The target was glutaredoxin 3: MANVEIYTKETCPYCHRAKALLSSKGVSFQELPIDGNAAKREEMIKRSGRTTVPQIFIDAQHIGGCDDLYALDARGGLDPLLK

The starting binder was an antibody Fv: VH: QVQLQQSGAELARPGASVKLSCKASGYTSRTDYANWVKQRTGQGLEWIGEILPYIGITYYNEKFKGKATLTADKSSSTAYMQLSSLTSEDSAVYFCTRYDIFTGDGYDAKEYWGQGTLVTVSA VL: QAVVTQESALTTSPGETVTLTCRSSTGAITTDNDVNWVQEKPDHLFTGLIGGNNNRVPGVPARFSGSLIGDKAALTITGAQTEDEAIYFCALWIGNRYVFGGGTKLTVL

Co-folded model of the target and the binder:
């Protein structure tokens, strides 16, 4: 079972869409909210090189944001990573 | 350019179910989300939920779980909403909207609305 | 429960600049939000105007602009026209749903 992590904010409409795709694959994931948490936000930036949410990691590999996750799935690359 | 055509008005009795449709024509993509919005007369707008028709992923406003069921037929580019166990509270105009998660610019700057479907629940 | 508040009504004149505001009960609206503005004209004619706080939908006249002012989102119409008489809604994602404001009826006299 892959280790899936997702950084999120409550104000982000793309975060629930990324979570929905992951859930549709039957996987669980660790949600890492950055709302009001400067340390967690800095952690996301350091790991991803990006300042926006969501940011998805699978087995510590940076996948990207919601659009990156959906693009990966569309080309058949997501399922192999989730095994 | 996407055009959204919704099904015609519905007159139903309390306790019945209705199924509304929203057909997209013109250019659509695998990442187009269909949303449903409720407008009661003299009241504002309530978001019901969304569906990604290509793979059937749904997300609901908790208020409408159990009331609304979203489905889609990707071959016809049609989204559906079934309203169950109808009451007078369900009398409203229902709109479908579409926007695309893959715009190339991040956020959905494209937003299209259907013409609305009137649902009247009358004893 | 989250509430999004807009002015109930505003009146302006052709050629004037008018600003509509949108406030969230859950806190300040910031660049972390994704505010949408939608116009409703008679017979339930809805047209998207602004998404992502300040991105104009293609085909929307340049006189419409979105911004953040203080703790609120704002829709500004620079040089209002008589056809801009309509009801304007804002919407933003709050936690687990989109929440619409109550709408502002704009009268252009």
């Amino acid at each position: 079972m892959a280790n899936v992590e997702i950084y999120t904010k409550e104000t982000c409409p793309y975060c629930h869409r990324a979570k929905a795709l992951l859930s549709s694959k039957g996987v669980s994931f660790q949600e890492l909210p950055i709302d009001g948490n400067a340390a967690k936000r800095e952690e996301m930036i350091k790991r991803s090189g990006r300042t926006t949410v969501p940011q998805i990691f699978i087995d510590a590999q940076h996948i990207g944001g919601c659009d990156d996750l959906y693009a990966l799935d569309a080309r058949g690359g997501l399922d192999p990573l989730l095994k | 350019q996407v055009q959204l055509q919704q099904s015609g008005a519905e007159l139903a009795r309390p306790g019945a179910s209705v199924k509304l449709s929203c057909k997209a024509s013109g250019y659509t993509s695998r990442t187009d989300y269909a949303n449903w919005v409720k407008q009661r007369t003299g009241q504002g707008l309530e978001w019901i939920g969304e569906i990604l028709p290509y793979i059937g992923i749904t997300y609901y406003n908790e208020k409408f779980k159990g009331k609304a069921t979203l489905t889609a037929d990707k071959s016809s580019s049609t989204a559906y909403m079934q309203l169950s166990s109808l009451t007078s509270e369900d009398s409203a105009v229902y709109f479908c909207t579409r926007y695309d998660i893959f715009t190339g610019d991040g956020y959905d700057a494209k937003e299209y609305w259907g013409q609305g479907t009137l649902v009247t629940v009358s004893a | 429960q989250a509430v999004v508040t807009q002015e109930s009504a505003l009146t302006t004149s052709p050629g004037e600049t008018v600003t509509l505001t949108c406030r969230s009960s859950t806190g300040a609206i910031t660049t972390d939000n994704d505010v949408n503005w939608v116009q409703e004209k008679p017979d339930h004619l809805f047209t998207g105007l602004i998404g992502g706080n300040n991105n104009r939908v293609p085909g929307v006249p340049a006189r419409f602009s979105g911004s953040l002012i203080g703790d609120k989102a704002a829709l500004t119409i620079t040089g209002a026209q008589t056809e801009d008489e309509a009801i304007y809604f804002c919407a933003l994602w709050i936690g687990n749903r989109y929440v619409f404001g109550g709408g502002t009826k704009l009268t252009v006299l």

The site comprised the target loop from Lys9 to Cys12, the helix from Pro13 to Ser24, and a helical stretch around Asp67 and Tyr70. The light chain covered the loop and the start of the first helix, while the heavy chain spanned both helices. Residues are numbered sequentially along each chain, not by an antibody scheme. All structures and binding changes described here were computational predictions, not observations.

## Heavy-chain Thr31

Heavy-chain Thr31Ile made the modelled interaction stronger. In CDR-H1, threonine had made no steady contact, whereas isoleucine lay against target Asp67 and Tyr70, probably offering the ring a better nonpolar partner. The pose also shifted, and heavy-chain Tyr54 gained a hydrogen bond to target Asp73. This mutant became the working design.

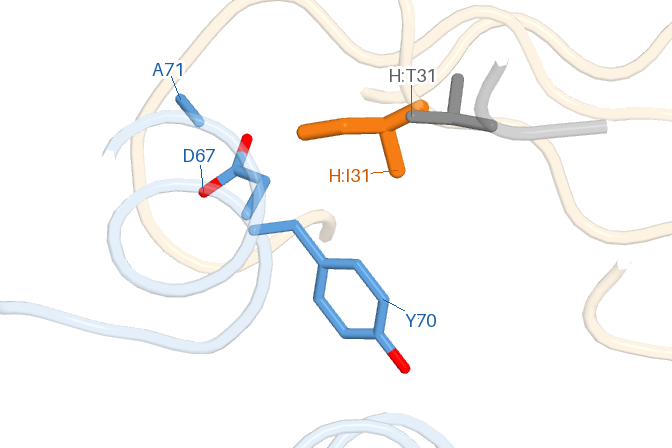
Heavy-chain Thr31Ile by target Asp67 and Tyr70, with the old side chain gray, the new one orange and target residues blue. Only one of the repeated predictions is pictured each time, with dashes for its possible hydrogen bonds; the discussion ignores those that don't recur across predictions.

## Light-chain Asp34

With light-chain Asp34Tyr, predicted affinity was much lower. Aspartate had rested against target Pro13 and Tyr14. The mutant could not be placed with confidence, so its contacts offered no explanation.

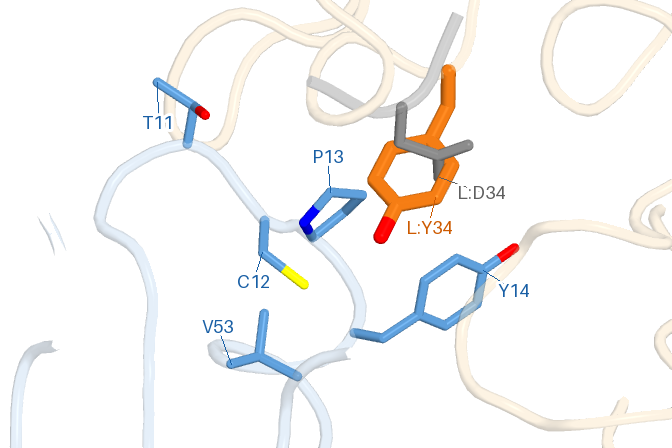
Light-chain Asp34Tyr near target Pro13 and Tyr14.

## Light-chain Asp32

Light-chain Asp32Leu greatly weakened the modelled interaction. This CDR-L1 aspartate had formed a salt bridge with target Lys9, which leucine cannot do. The missing charge was a plausible cause, although no reliable pose emerged.

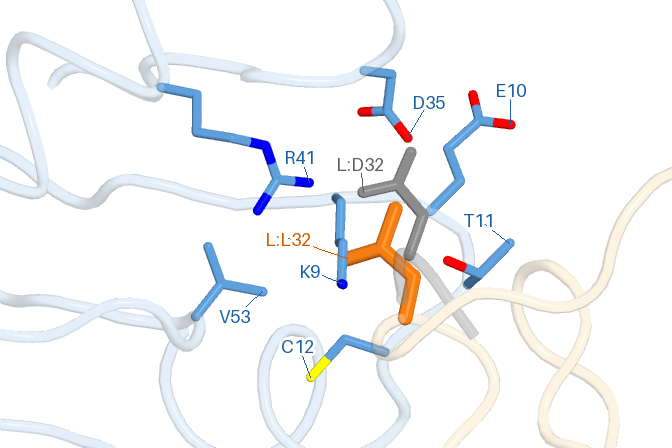
Light-chain Asp32Leu, laid onto the earlier pose, near target Lys9 and Arg41.

## Light-chain Trp93

Predicted affinity was lower for light-chain Trp93Tyr. The CDR-L3 tryptophan had covered target Thr11, Cys12, Pro13 and His16 and hydrogen-bonded to the Glu10 backbone. The smaller tyrosine lost that bond and the His16 contact, and light-chain Gly95 lost its own backbone bond to target Glu10.

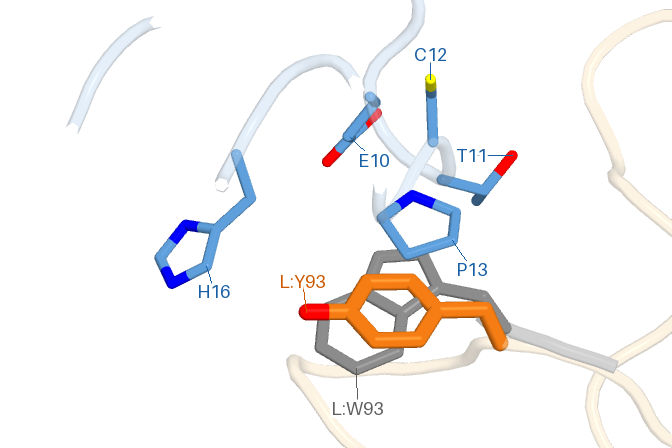
Light-chain Trp93Tyr beside target Glu10 to Pro13 and His16.

## Heavy-chain Phe102 and light-chain Trp93

Heavy-chain Phe102Tyr + light-chain Trp93Tyr weakened the modelled interaction. Either ring at heavy-chain 102 only grazed target Asp67. Light-chain Tyr93 now hydrogen-bonded to target His16 but still missed the Glu10 backbone, and the heavy chain lost bonds to target Tyr14, His16 and Asp67.

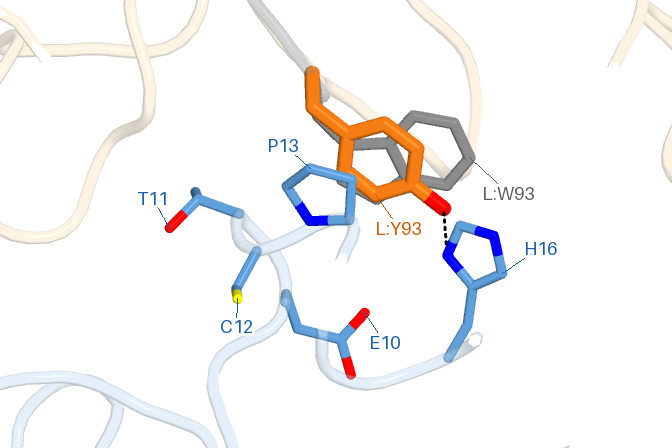
Light-chain Trp93Tyr with target Glu10, Pro13 and His16.

## Heavy-chain Glu50, Leu52 and Ile55

The CDR-H2 mutant, heavy-chain Glu50Gln + Leu52Met + Ile55Lys, had far lower predicted affinity. Glutamate had hydrogen-bonded to target His16 and paired with Arg17, leucine had touched Arg17, and isoleucine had covered Ala20, Leu21 and Ser24. The pose changed, and no replacement held a steady contact. Removing a paired charge and putting another on a largely nonpolar patch could both have contributed.

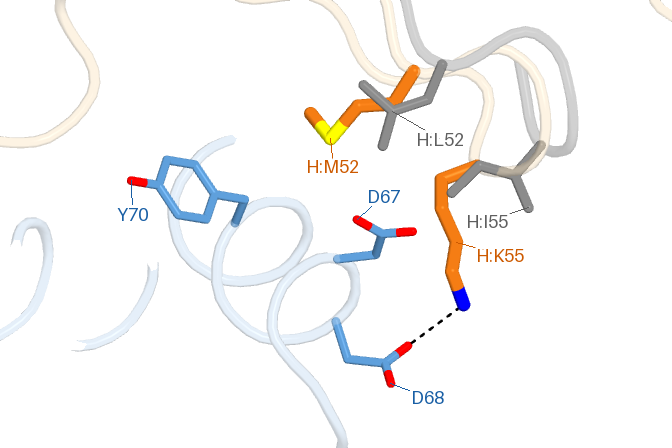
Heavy-chain Ile55Lys and Leu52Met with target Asp67, Asp68 and Tyr70, the old binder laid onto the new pose.

## Heavy-chain Leu52 and Tyr107, light-chain Gly95

Heavy-chain Leu52Phe + Tyr107Arg + light-chain Gly95Asp lowered predicted affinity. Phenylalanine kept the contact with target Arg17. Arginine, however, lost tyrosine's contacts with target Cys12, Tyr14 and Thr52 and its bond to the Val53 backbone. Aspartate lost glycine's backbone bond to target Glu10. Either loss might have mattered.

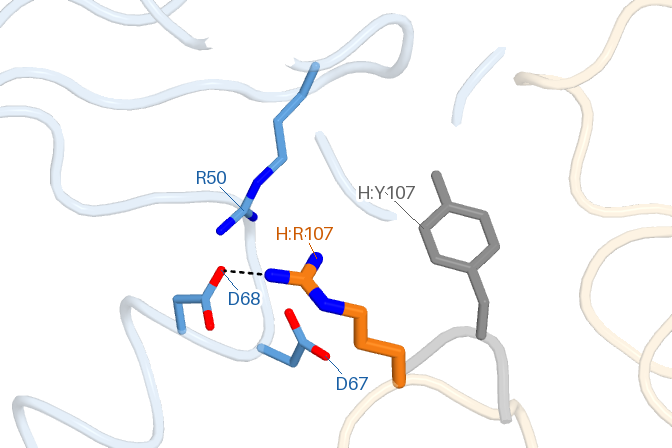
Heavy-chain Tyr107Arg with target Arg50, Asp67 and Asp68, the old binder laid onto the new pose.

## Heavy-chain Tyr54 and Asp105

The modelled interaction became much weaker with heavy-chain Tyr54Phe + Asp105Thr. Tyrosine had leaned on target Tyr70 and hydrogen-bonded to Asp73; phenylalanine, lacking the hydroxyl, held neither. Threonine gave up aspartate's bond to target Thr52 and merely brushed Asp67. The two effects could not be separated.

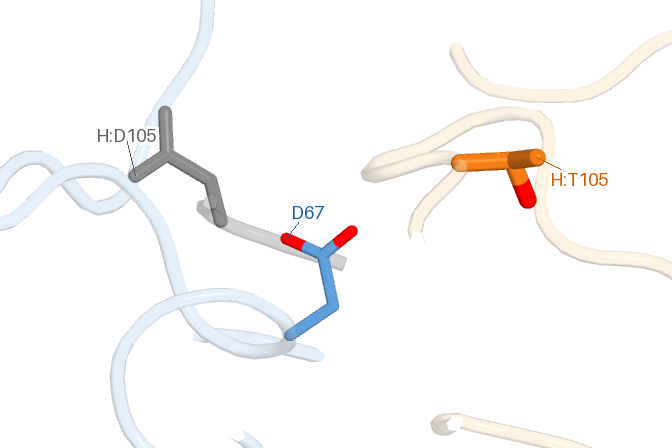
Heavy-chain Asp105Thr near target Asp67, the old binder laid onto the new pose.

## Heavy-chain Tyr33 and Ile57

Heavy-chain Tyr33Phe + Ile57Thr gave much higher predicted affinity. Tyrosine had touched only target Arg17 in the working design, while phenylalanine reached Tyr70 too. Threonine settled against target Ala20, which isoleucine had only skimmed. Shedding a hydroxyl with no target partner may have eased packing, though neither mutation was tested alone. Both were carried forward.

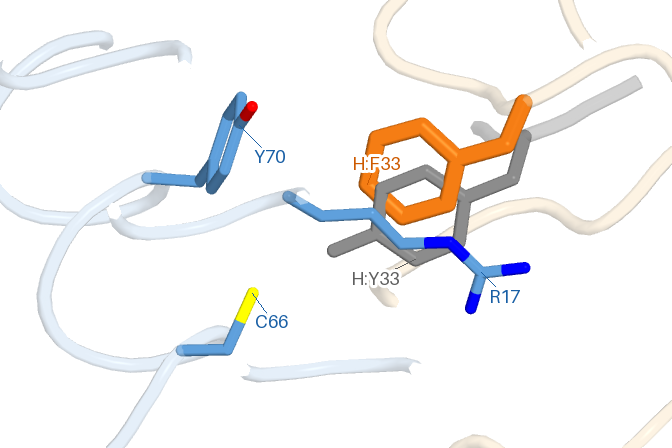
Heavy-chain Tyr33Phe among target Arg17, Cys66 and Tyr70.

## Light-chain Asp34 revisited

Light-chain Asp34Ile made the modelled interaction weaker. Isoleucine kept the contact with target Pro13 and added Tyr14, but light-chain Trp93 lost its bond to the target Glu10 backbone. Together with the tyrosine mutant, this suggested that larger, less polar residues suited the position poorly.

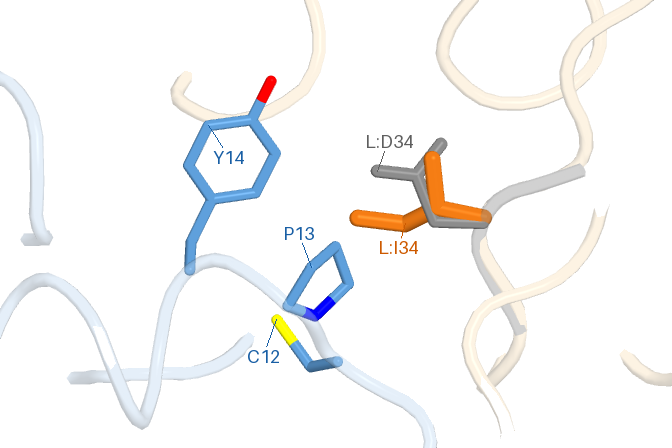
Light-chain Asp34Ile beside target Cys12, Pro13 and Tyr14.

## Heavy-chain Leu52, Ile55 and Asp105

Predicted affinity rose with heavy-chain Leu52Ile + Ile55Val + Asp105Arg. Isoleucine added target Tyr70 to leucine's Arg17 contact, while the shorter valine kept Leu21 and Ser24 but released Ala20. Heavy-chain 105 had no steady contact before or after. Bridging the two helices was a possible benefit, but no mutation was isolated. All three entered the working design.

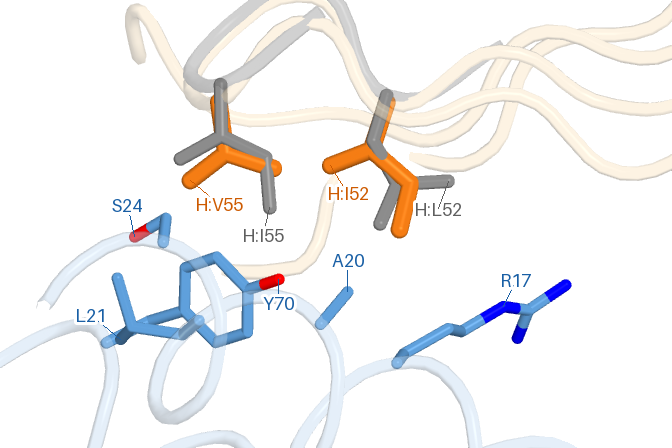
Heavy-chain Ile55Val and Leu52Ile with target Arg17, Leu21, Ser24 and Tyr70.

## Heavy-chain Tyr59

Heavy-chain Tyr59Glu lowered predicted affinity. Tyrosine had lain against target His16 and hydrogen-bonded to its backbone, whereas glutamate found no lasting partner. A new salt bridge from heavy-chain Asp108 to target Arg17 apparently did not compensate.

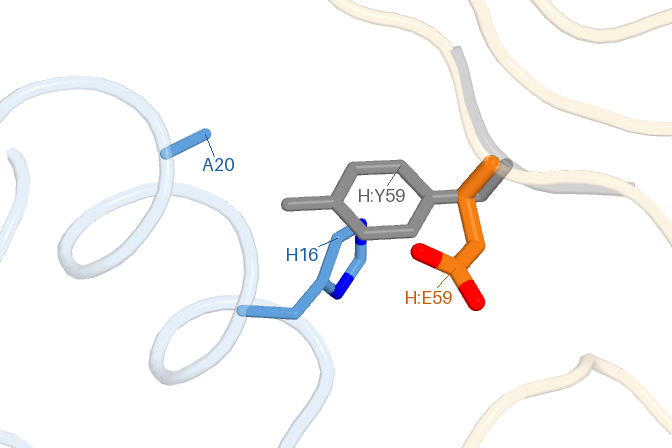
Heavy-chain Tyr59Glu near target His16 and Ala20.

## Heavy-chain Phe33 and Phe102, light-chain Trp93

With heavy-chain Phe33Tyr + Phe102Gly + light-chain Trp93Tyr, the modelled interaction got weaker. The heavy-chain tyrosine gained a hydrogen bond to target Asp67, and the light-chain one traded the Glu10 backbone bond for one to target His16. Glycine removed the ring that had covered target Tyr70 and Ala71. The new bonds seemingly did not repay these losses.

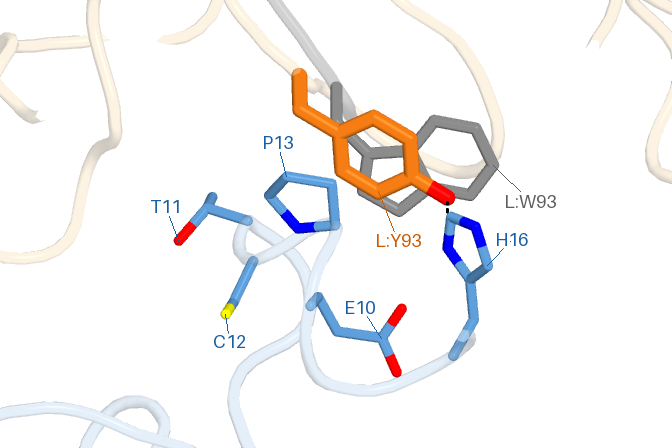
Light-chain Trp93Tyr alongside target Glu10 to Pro13 and His16.

## Light-chain Tyr98

Light-chain Tyr98Arg left predicted affinity essentially unchanged. Tyrosine had touched target Pro13 and hydrogen-bonded to Arg17; arginine made no steady contact. Gains elsewhere, including a bond from the light-chain Gly95 backbone to target Glu10, may have offset this. The working design kept tyrosine.

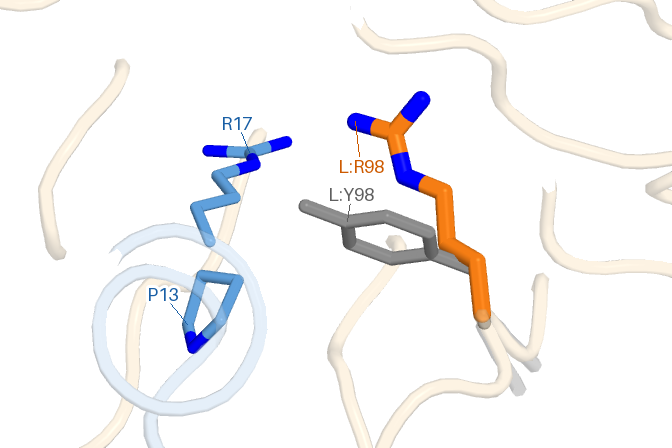
Light-chain Tyr98Arg near target Pro13 and Arg17.

## Heavy-chain Tyr54 and Tyr107, light-chain Ile94

Heavy-chain Tyr54Thr + Tyr107Asp + light-chain Ile94Val weakened the modelled interaction. Heavy-chain Tyr54 had spanned target Leu21, Tyr70 and Asp73, hydrogen-bonding to the last, but threonine scarcely reached Tyr70. The other two positions had made only marginal contact, so this loss was the likeliest cause, though unproven.

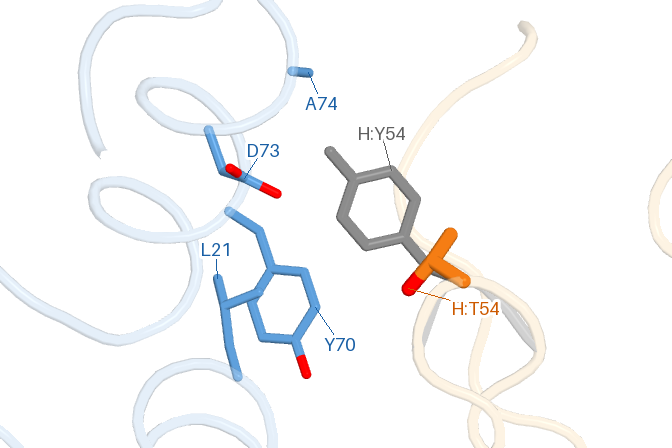
Heavy-chain Tyr54Thr with target Leu21, Tyr70, Asp73 and Ala74.

## Heavy-chain Tyr59, light-chain Thr30 and Asp34

Predicted affinity fell with heavy-chain Tyr59Ser + light-chain Thr30Ile + Asp34Ser. The heavy-chain serine lost the backbone bond to target His16 and hardly touched that residue, while the light-chain serine only grazed target Thr11 and Pro13. Light-chain 30 made no steady contact either way. Looser packing at both serines may have contributed.

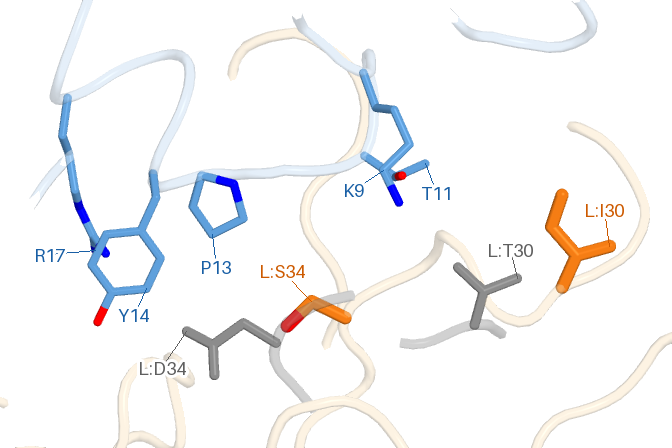
Light-chain Asp34Ser and Thr30Ile with target Lys9, Thr11 and Pro13.

## Heavy-chain Phe33 and light-chain Asp32

Heavy-chain Phe33Ser + light-chain Asp32Glu made the modelled interaction far weaker. Where phenylalanine had joined target Arg17 and Tyr70, serine retained only a faint Arg17 contact. Glutamate preserved the salt bridge to target Lys9 but lost aspartate's second one, to Arg41. Both ring size and acid length may have mattered.

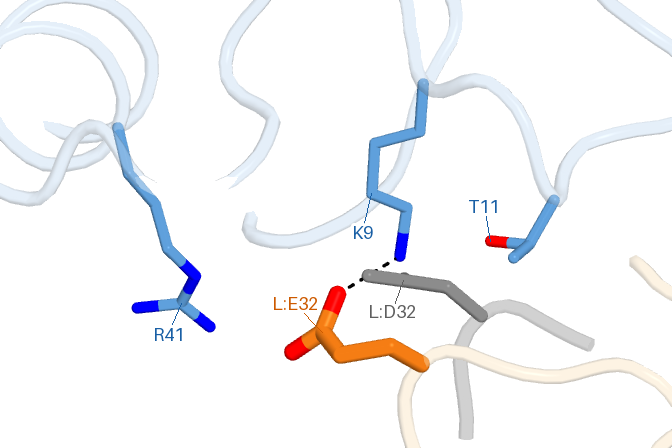
Light-chain Asp32Glu with target Lys9, Thr11 and Arg41, the old binder laid onto the new pose.

## What the predictions favored

The best design carried heavy-chain Thr31Ile + Tyr33Phe + Leu52Ile + Ile55Val + Ile57Thr + Asp105Arg and an unchanged light chain. Its predicted affinity was far higher than at the start, and its interface was confidently modelled.

Its sequence was: VH: QVQLQQSGAELARPGASVKLSCKASGYTSRIDFANWVKQRTGQGLEWIGEIIPYVGTTYYNEKFKGKATLTADKSSSTAYMQLSSLTSEDSAVYFCTRYDIFTGRGYDAKEYWGQGTLVTVSA VL: QAVVTQESALTTSPGETVTLTCRSSTGAITTDNDVNWVQEKPDHLFTGLIGGNNNRVPGVPARFSGSLIGDKAALTITGAQTEDEAIYFCALWIGNRYVFGGGTKLTVL

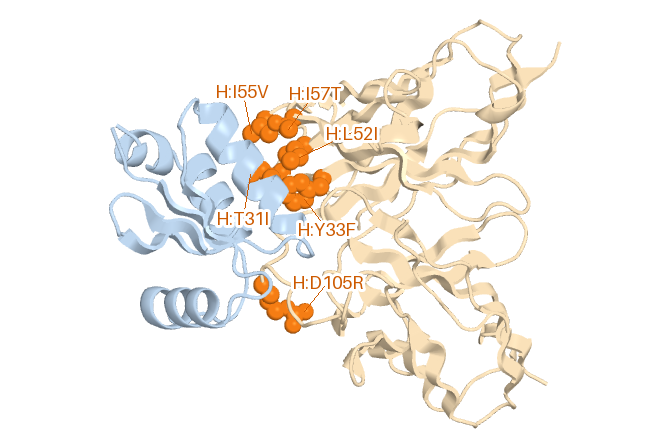
The final complex, with the target pale blue, the binder pale orange and the mutated side chains as orange spheres.

The predictions favored nonpolar heavy-chain residues around target Tyr70: Ile31, Phe33, Ile52, Ile101 and Phe102, with Phe33 and Ile52 also reaching target Arg17. Compact heavy-chain Val55 and Thr57 fitted the target's Ala20, Leu21 and Ser24 patch. Most of the retained mutations arrived in groups, so their individual worth remained uncertain.

Polar anchors surrounded this core. On the heavy chain, these were the acid Glu50 facing target His16 and Arg17, and the tyrosines at 54 and 59, bonded to target Asp73 and the His16 backbone respectively. On the light chain, the predictions favored Asp32 against target Lys9 and Arg41, Asp34 beside target Pro13, and Trp93 across the target loop.

The changes to avoid were neutralizing the paired acids, shrinking the aromatic residues at heavy-chain 33, 54 and 59 or light-chain 93, and enlarging light-chain 34. New hydrogen bonds or salt bridges elsewhere seldom restored predicted affinity once an anchor was lost.